The starting design was an antibody Fv modelled against an AsnC family transcriptional regulator from Paenibacillus, with both chains resting on an acidic surface of helices and loops.

Target: MLDSIDNHILQRLAQNSRISYTDLAKEVGLSGVAVKERIDKLVNQGIIEQFSIVVNAEKLGKKISAYLELEVEPAHLNTIVEELKANEQVAVLYEMTGACLLHVHILVEDMDQMEQFMHESIYALTGILRVENQILLKRHKNQDGLNI

Starting Fv: VH: EVQLQESGPSLVKPSQTLSLTCSVTGDSITIQLLSWIRKFPGNKLEYMGYIYYDGYTRYHPSLKSRISITRDTSKNQYYLQLNSVTTEDTATYYCARGLLDYWGQGTSVTVSS VL: DIVLTQSPATLSVTPGDSVSLSCRASQSVYRRVHWYQQKSHESPRLLIKYASLRQSGIPSRFSGSGSGTDFTLSINSVETEDFGMYFCQQNYYSPSTFGGGTKLEIK

Predicted complex (target, then binder):
């Protein structure tokens, strides 16, 4: 059960996960140890899934971001999903409602690598029926899951 | 079930063209992309290139001027052609399914005068 | 081209030993490293793809790990049928490249 202190902690960590336990404790009227215990509990309960960073992929050389819509044969769905889950160029993978549709977000360095990826990582898979590829032009917002 | 089998000459003279065939038997519909790989004496492997079923090819840059990978869909056959061979092209040549999860048996080719 | 350096070149072990084989890339290839086994007079066999995903039909004693530049193939309790050559491959950058191999042999 989340209380108001837990919700405050989550919001502050979502904005700046490098906030000190001391500063966070001052904001909620607890000791630093008590704040740590609450955060550890949120992690153990799976409410905080992980601590990680958000990076600017373009500045790391991944200049092309694209969404794929894949229609796949039901008999090959599990194999295709396992292959795509293991592929580092796949940043997001969803199974969608409807008849065996996958939504795939990819990050690649340039158009030559896009061509390589499409042939070697998508078209080479058995059971791909239809592929749509949409290159993303500009990211206007990236705060999924922050509205607590 | 798919099977891949390489065939061609075992001996080729320098400056000639090496021509190899990869024959596909069984369920050929599972092959969307076919690759050629070679293994030199001393166990060094080289990825030579591939052909996609629509004719798209991608070649190792060092071979680009001499290599051609083609196919004949009516015969379920894929071909490797390597021009102007030297003794450095002596190797065992393999064809493989695009994810390299299925390899042919390999065919040994010696380039010698 | 991306150079993959495998070490050691030869690894002599007794059946039942656990071993680790190293593959180091000249620059980051993320997780796009794959491992193959080749026994004498046989074609290469895919063992591990994407650094850690075991190919269907491969015994659980084989496992892979690593990302970036350093990759490891581990064999827990080596069996007599495991002796042979082991190669790593990267396919993140074109052209795809292979390591020079590690020979696993009986002591």
């Amino acid at each position: 059960m989340l209380d108001s202190i837990d919700n405050h902690i989550l919001q502050r960590l979502a904005q700046n996960s490098r906030i000190s336990y001391t500063d966070l404790a001052k904001e909620v009227g607890l000791s630093g140890v008590a704040v740590k215990e609450r955060i550890d509990k949120l992690v153990n309960q799976g409410i905080i899934e992980q601590f990680s960073i958000v990076v600017n992929a373009e500045k790391l050389g991944k200049k092309i971001s694209a969404y794929l819509e894949l229609e796949v044969e039901p008999a090959h769905l599990n194999t295709i999903v396992e292959e795509l889950k293991a592929n580092e160029q796949v940043a997001v993978l969803y199974e969608m409602t409807g008849a065996c549709l996958l939504h795939v977000h990819i990050l690649v360095e340039d158009m030559d690598q896009m061509e390589q990826f499409m042939h070697e990582s998508i078209y080479a898979l058995t059971g791909i029926l239809r592929v749509e590829n949409q290159i993303l032009l500009k990211r206007h917002k990236n705060q999924d899951g922050l509205n607590i | 079930e798919v099977q891949l089998q390489e065939s061609g000459p075992s001996l080729v003279k320098p400056s000639q063209t090496l021509s190899l065939t990869c024959s596909v038997t069984g369920d050929s519909i599972t092959i969307q992309l076919l690759s050629w790989i070679r293994k030199f004496p001393g166990n060094k492997l080289e990825y030579m290139g591939y052909i996609y079923y629509d004719g798209y090819t991608r070649y190792h840059p060092s071979l680009k001027s001499r290599i051609s990978i083609t196919r004949d869909t009516s015969k379920n056959q894929y071909y490797l052609q390597l021009n102007s061979v030297t003794t450095e092209d002596t190797a065992t040549y393999y064809c493989a399914r695009g994810l390299l999860d299925y390899w042919g048996q390999g065919t040994s080719v010696t380039v010698s005068s | 081209d991306i150079v993959l350096t495998q070490s050691p070149a030869t690894l002599s072990v007794t059946p039942g030993d656990s071993v680790s084989l190293s593959c180091r890339a000249s620059q980051s290839v993320y997780r796009r490293v794959h491992w193959y086994q080749q026994k004498s007079h046989e074609s290469p066999r895919l063992l591990i793809k994407y650094a850690s995903l075991r190919q269907s039909g491969i015994p659980s004693r084989f496992s892979g790990s690593g990302s970036g530049t350093d990759f490891t193939l581990s064999i827990n309790s080596v069996e007599t049928e495991d002796f042979g050559m082991y190669f790593c491959q990267q396919n993140y950058y074109s052209p795809s490249t292979f390591g020079g191999g590690t020979k696993l042999e009986i002591k």

Antibody residues carry the prefix H: (heavy) or L: (light) and are numbered sequentially along each chain; unprefixed residues belong to the target. The heavy chain lay along the helix bearing D112, E115, H119, E120, Y123 and A124, chiefly through CDR-H2. The light chain covered E83 and A86, the N87–Q89 loop, and E109 and Q113. All structures and binding changes were computed, and none was measured in the laboratory. Each round tested an edit against the template, the best design up to that point.

The first round tested H:L99D, and the modelled interface deteriorated sharply. The CDR-H3 leucine had only grazed E83, E120, A124 and L125. The variant could not be placed reliably, but a carboxylate near these glutamates would plausibly be repelled, besides losing the leucine's fit.

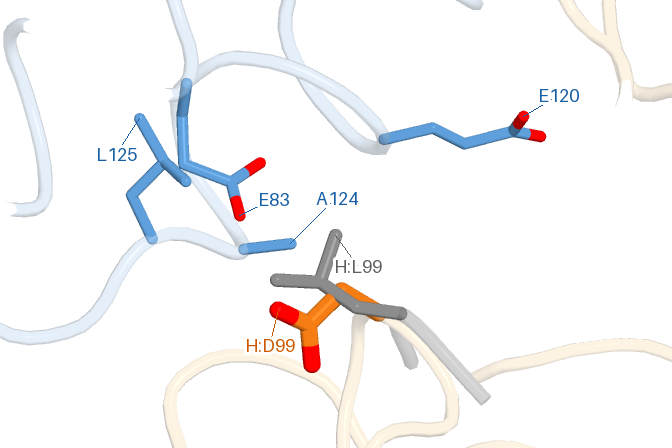
H:L99D near E83, E120, A124 and L125, with the old side chain in gray, the new one in orange and target residues in blue. Here and below, any dashes link polar atoms that lie close in one sampled model; the description keeps to bonds found in a majority of the models.

H:R58Y lowered predicted affinity greatly. The CDR-H2 arginine had formed salt bridges with D112 and E115, which a neutral tyrosine cannot reproduce. No dependable binding mode emerged, suggesting that this charge pairing helped anchor the heavy chain.

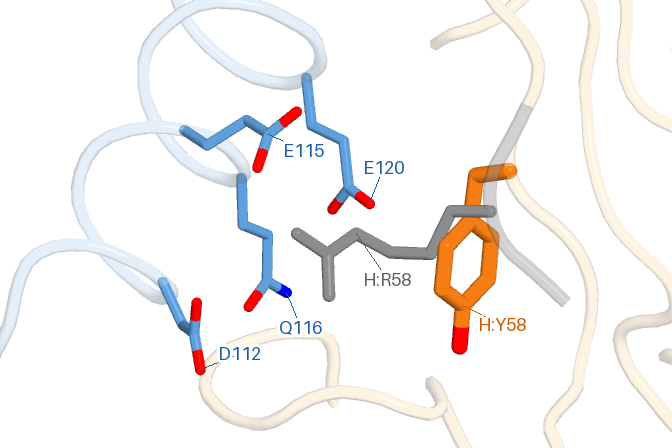
H:R58Y with D112, E115, Q116 and E120.

With H:Y50N, the design came out far behind in the prediction. The tyrosine had lain against E120 and hydrogen-bonded to it. Asparagine can also donate hydrogen bonds, but it probably lacked the reach and the broad ring surface, and the variant's placement was uncertain.

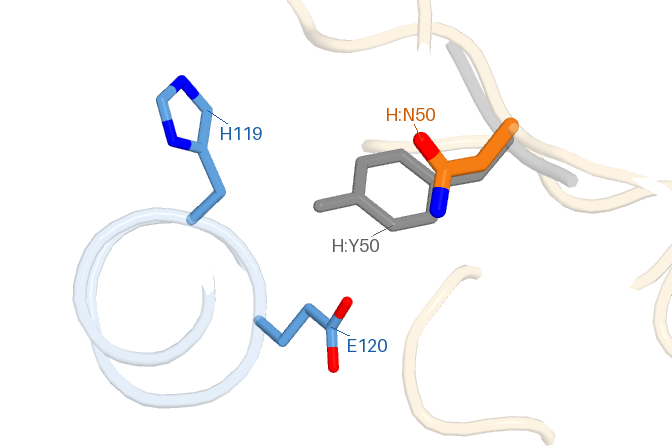
H:Y50N, laid onto the template's pose, with H119 and E120.

H:L99I was disfavored by the calculation, though less severely than the aspartate. Isoleucine preserves size and hydrophobicity, yet the model again found no convincing pose. The leucine's faint contacts do not explain this; branching nearer the backbone may have disturbed the short CDR-H3 loop.

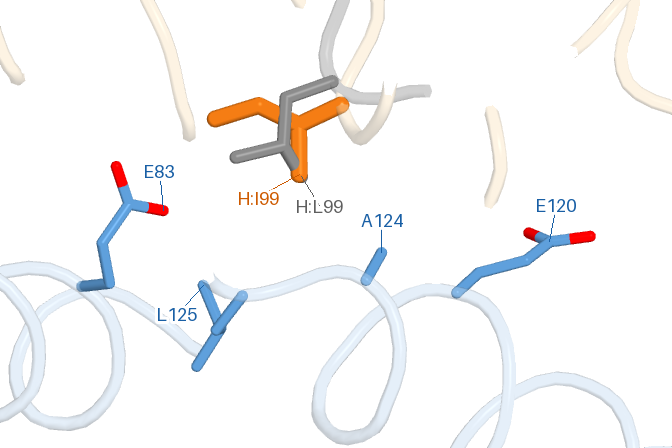
H:L99I with E83, E120, A124 and L125.

Computed binding fell steeply with H:Y52R. The tyrosine had rested against H119 and Y123, and the arginine variant had no well-defined binding mode. Although the site is acidic overall, this position faced ring side chains, where a long, charged residue may have been hard to accommodate.

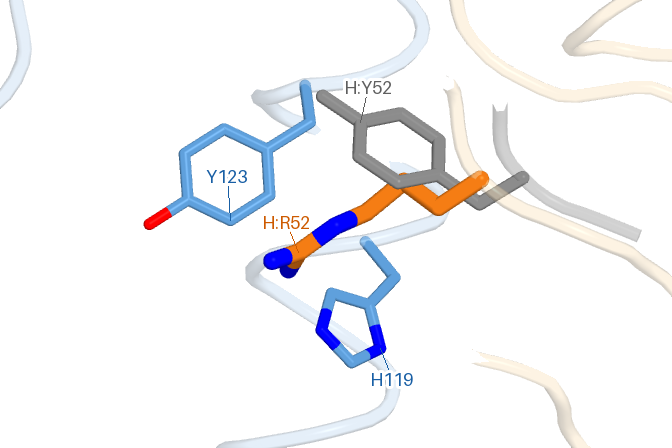
H:Y52R with H119 and Y123.

H:Q32N left predicted affinity essentially unchanged. The CDR-H1 glutamine had contacted A124, whereas the shorter asparagine hydrogen-bonded to the backbone of L125. One modest contact apparently replaced another, and the template kept its glutamine.

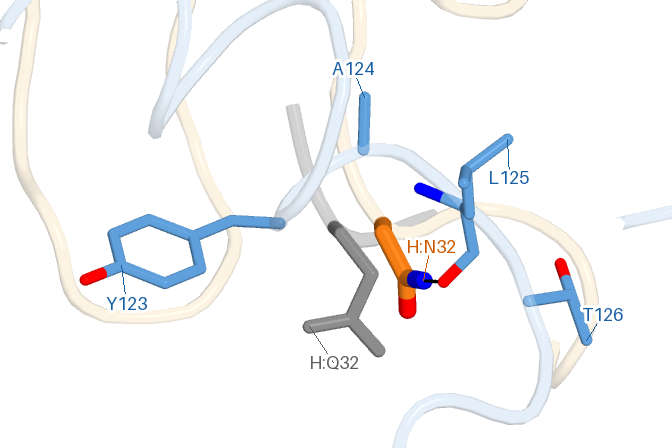
H:Q32N with Y123, A124, L125 and T126.

The next round introduced L:Y93N, which the calculation strongly disfavored. In CDR-L3, the tyrosine had leaned on E109 and formed a hydrogen bond with it. The variant's pose was unreliable, so it can only be inferred that a small amide was too short to take over this role.

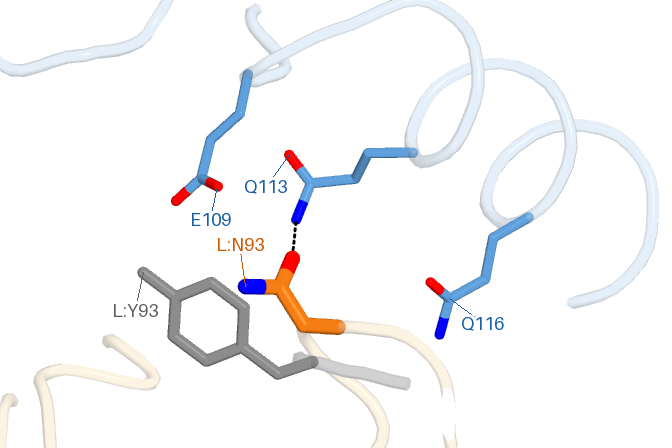
L:Y93N with E109, Q113 and Q116.

L:Y93L likewise put the design far behind in the prediction. Leucine offers nonpolar surface but no side-chain hydrogen bond to E109, and it too gave no trustworthy pose. Since neither polarity nor hydrophobicity alone sufficed, tyrosine's combination of ring and hydroxyl seemed to matter in this template.

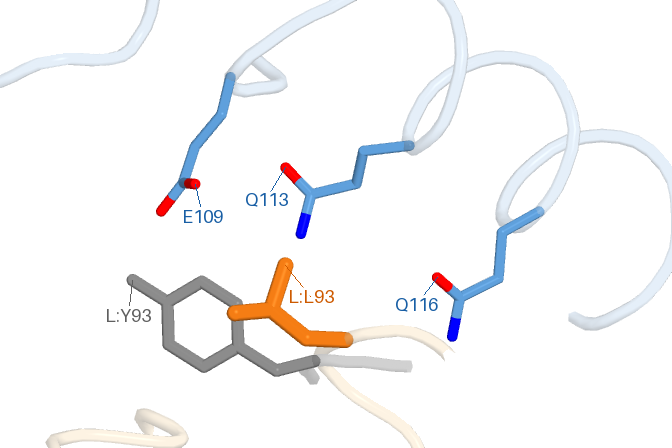
L:Y93L with E109, Q113 and Q116.

Computed binding held steady with H:Y56P. The tyrosine had hydrogen-bonded to E115 and covered both E115 and H119, while proline merely brushed H119. Meanwhile, H:Y50 switched its hydrogen bond from E120 to H119, and L:Y93 stopped packing against E109. The interface apparently could adjust to losing this ring, but the edit was not adopted.

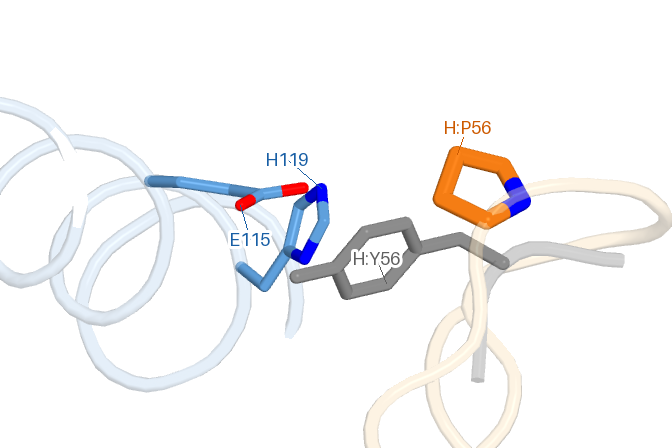
H:Y56P with E115 and H119.

L:R32H raised predicted affinity. The CDR-L1 arginine had contacted N87 and hydrogen-bonded to N87, Q89 and S121, without forming a salt bridge. Histidine instead settled against N87 and E88 and hydrogen-bonded to the E88 backbone. L:Y92 gained contact with E88 but lost its hydrogen bond to E109, while L:Y30 drew away from K62 and L:Y50 no longer packed against E83. A compact polar ring may have fitted the loop better than a long cation with no acidic partner. This variant became the template.

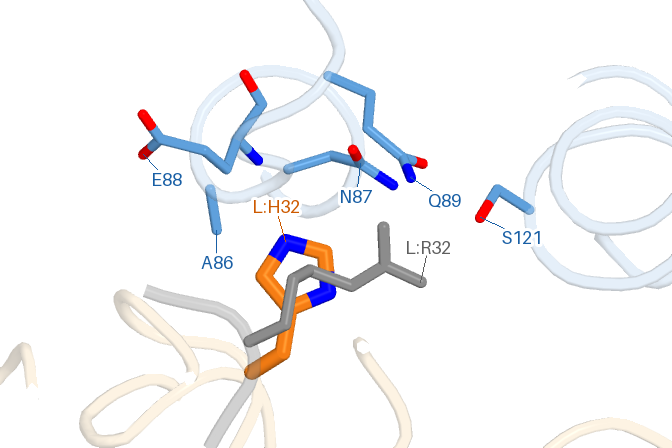
L:R32H with A86, N87, E88, Q89 and S121.

After L:Y50S, the modelled interface deteriorated markedly. The CDR-L2 tyrosine had covered A86 and N87, where the helix gives way to the loop. Serine retains a hydroxyl but little surface, and the lack of a credible pose suggested that the ring had helped seat the light chain.

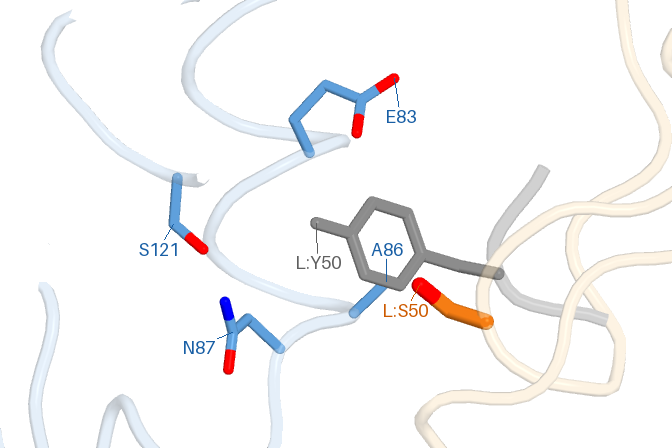
L:Y50S with E83, A86, N87 and S121.

H:I31Y made no appreciable difference to computed binding. The isoleucine had no consistent contact with the target, and the tyrosine only skimmed Y123. This CDR-H1 position was probably too peripheral for a larger side chain to help, and the template was unchanged.

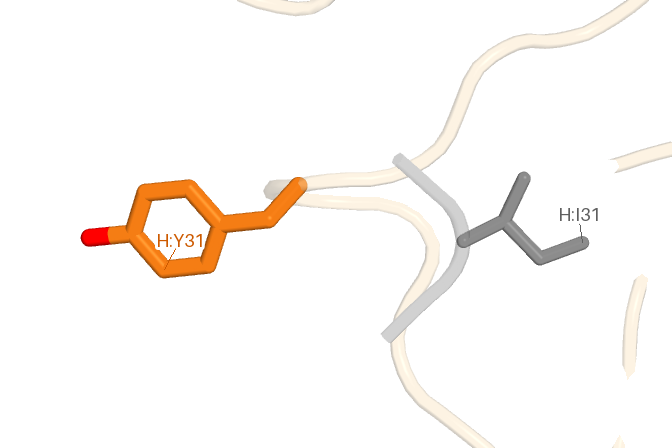
H:I31Y, with the old binder laid onto the new pose and no target residue close enough to be drawn.

H:L33F came out level with the template in the prediction. Leucine had contacted A124, and phenylalanine extended this to H119 and E120. In the light chain, L:R31 met E88, L:H32 met Q89 and L:Y50 hydrogen-bonded to E83, while L:Y92 left E88. The broader contact brought no net predicted benefit, so leucine stayed.

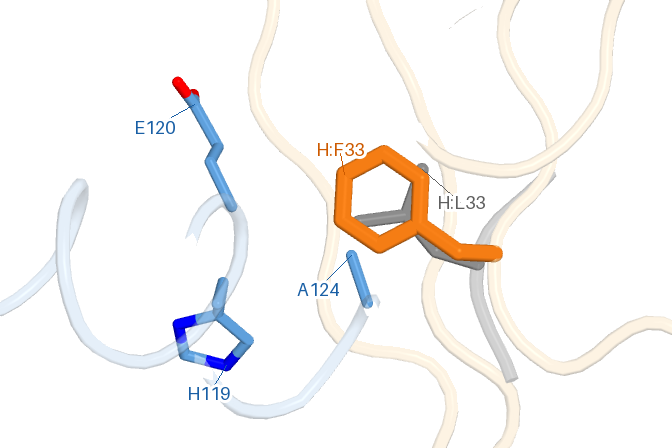
H:L33F with H119, E120 and A124.

With H:L33Y, predicted affinity was lower. Tyrosine extended the leucine's A124 contact to H119 and E120, just as phenylalanine had, and L:Y93 gained a hydrogen bond to E109. These contacts do not account for the decline. One possibility is that the added hydroxyl was crowded or buried without a partner.

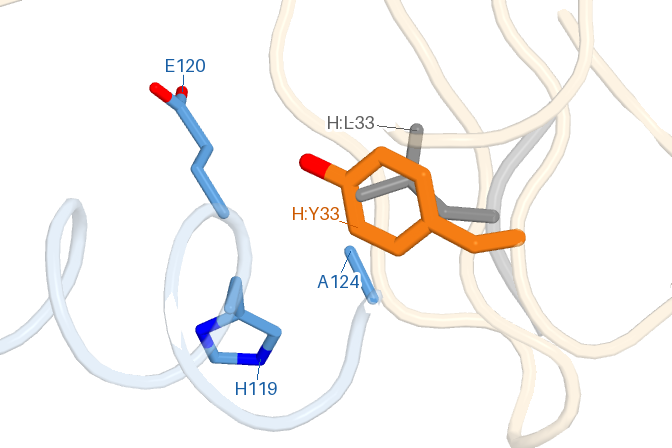
H:L33Y with H119, E120 and A124.

The modelled interface improved with L:Y92R. In the template, this CDR-L3 tyrosine lay against E88 and Q89. Arginine kept the Q89 contact, formed salt bridges with E88 and E109, and hydrogen-bonded to Q113. L:H32 exchanged its hydrogen bond to the E88 backbone for one to the side chain, and L:L53 reached E83. Bridging the glutamates presumably outweighed the nearby like charge of K62. The edit was carried forward alongside L:R32H.

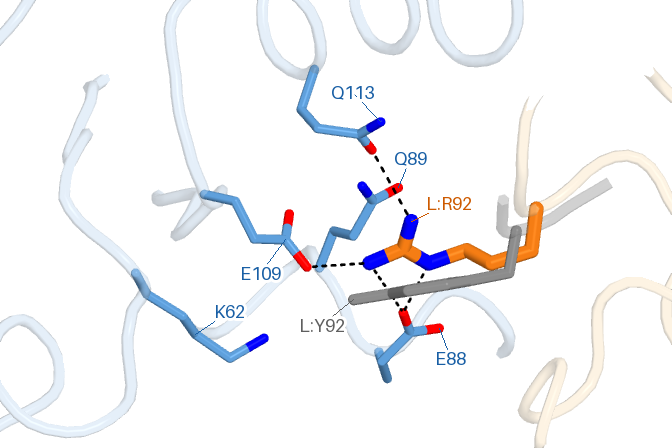
L:Y92R with K62, E88, Q89, E109 and Q113.

L:R92K sent computed binding down sharply. Lysine preserved the positive charge, but the variant could not be positioned with confidence. Arginine's broad, planar guanidinium group had engaged E88, E109 and Q113 together, which a single amine probably could not do. As neutral tyrosine had also been accommodated here, shape seemed to matter as well as charge.

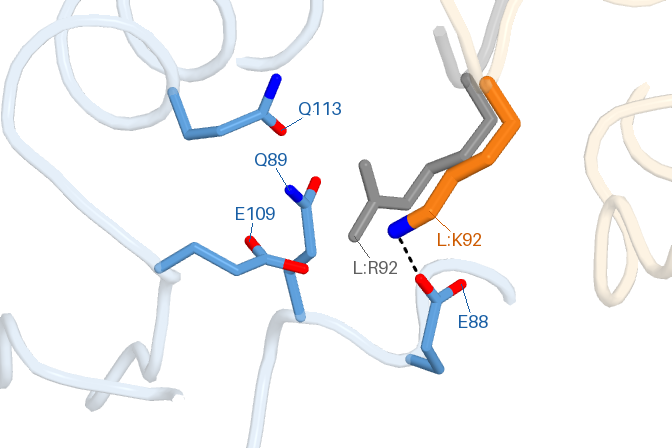
L:R92K with E88, Q89, E109 and Q113.

H:Y52S was favored by the calculation. Serine kept the tyrosine's contact with H119 and gave up Y123, which the neighboring H:Y53 took over. H:R58 gained a salt bridge with E120, while H:L99 lost contact with that residue. Removing bulk may have let CDR-H2 settle more favorably on the helix, consistent with the poor predicted result for arginine at this position. The edit was retained.

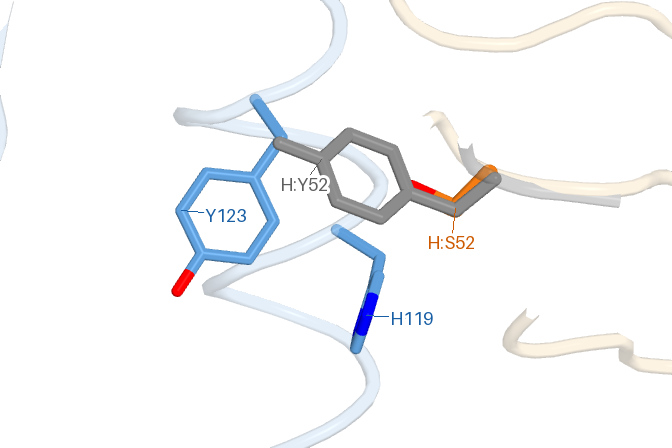
H:Y52S with H119 and Y123.

The best design overall combined L:R32H/L:Y92R/H:Y52S. It came out far ahead of the starting Fv in the prediction, with a confidently modelled interface.

Final Fv: VH: EVQLQESGPSLVKPSQTLSLTCSVTGDSITIQLLSWIRKFPGNKLEYMGYISYDGYTRYHPSLKSRISITRDTSKNQYYLQLNSVTTEDTATYYCARGLLDYWGQGTSVTVSS VL: DIVLTQSPATLSVTPGDSVSLSCRASQSVYRHVHWYQQKSHESPRLLIKYASLRQSGIPSRFSGSGSGTDFTLSINSVETEDFGMYFCQQNRYSPSTFGGGTKLEIK

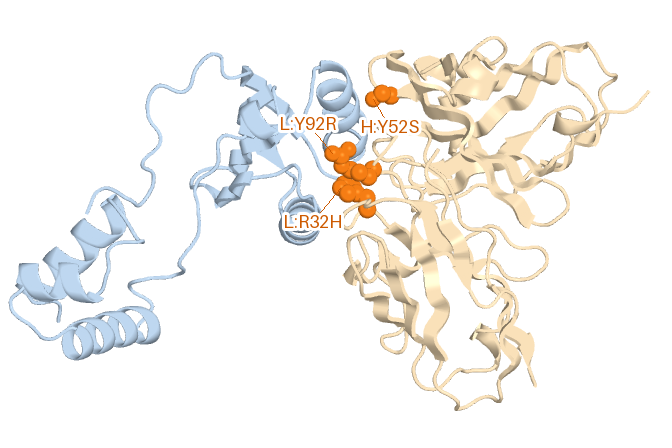
The final complex, with the target in pale blue, the binder in pale orange and the side chains that differ from the start as orange spheres.

For this target, the predictions favored arginine where it could span acidic residues: H:R58 between D112 and E120, and L:R92 between E88 and E109. Framework residue L:K49 also paired with E83, though it was never varied. Tyrosines were preferred at H:50, against H119 and E120, and at L:50, against E83 and A86. Tyrosine was also preferred at L:93 when tested, although it had no steady contact in the final model. More compact side chains were favored at L:32, with histidine against N87 and E88, and at H:52, with serine beside H119. Leucine was the preferred residue at H:99, near A124, and leucine or phenylalanine suited H:33, while H:31, H:32 and H:56 tolerated the edits tried without predicted gain.

The calculations argued against shrinking the tyrosines at H:50, L:50 and L:93, removing the charge at H:58, placing aspartate or isoleucine at H:99, and adding a ring hydroxyl at H:33. They also argued against treating any positive charge as useful on this acidic surface: arginine at H:52 and lysine at L:92 were both strongly disfavored, and positive charge appeared to help only where its shape and position matched the target's carboxylates.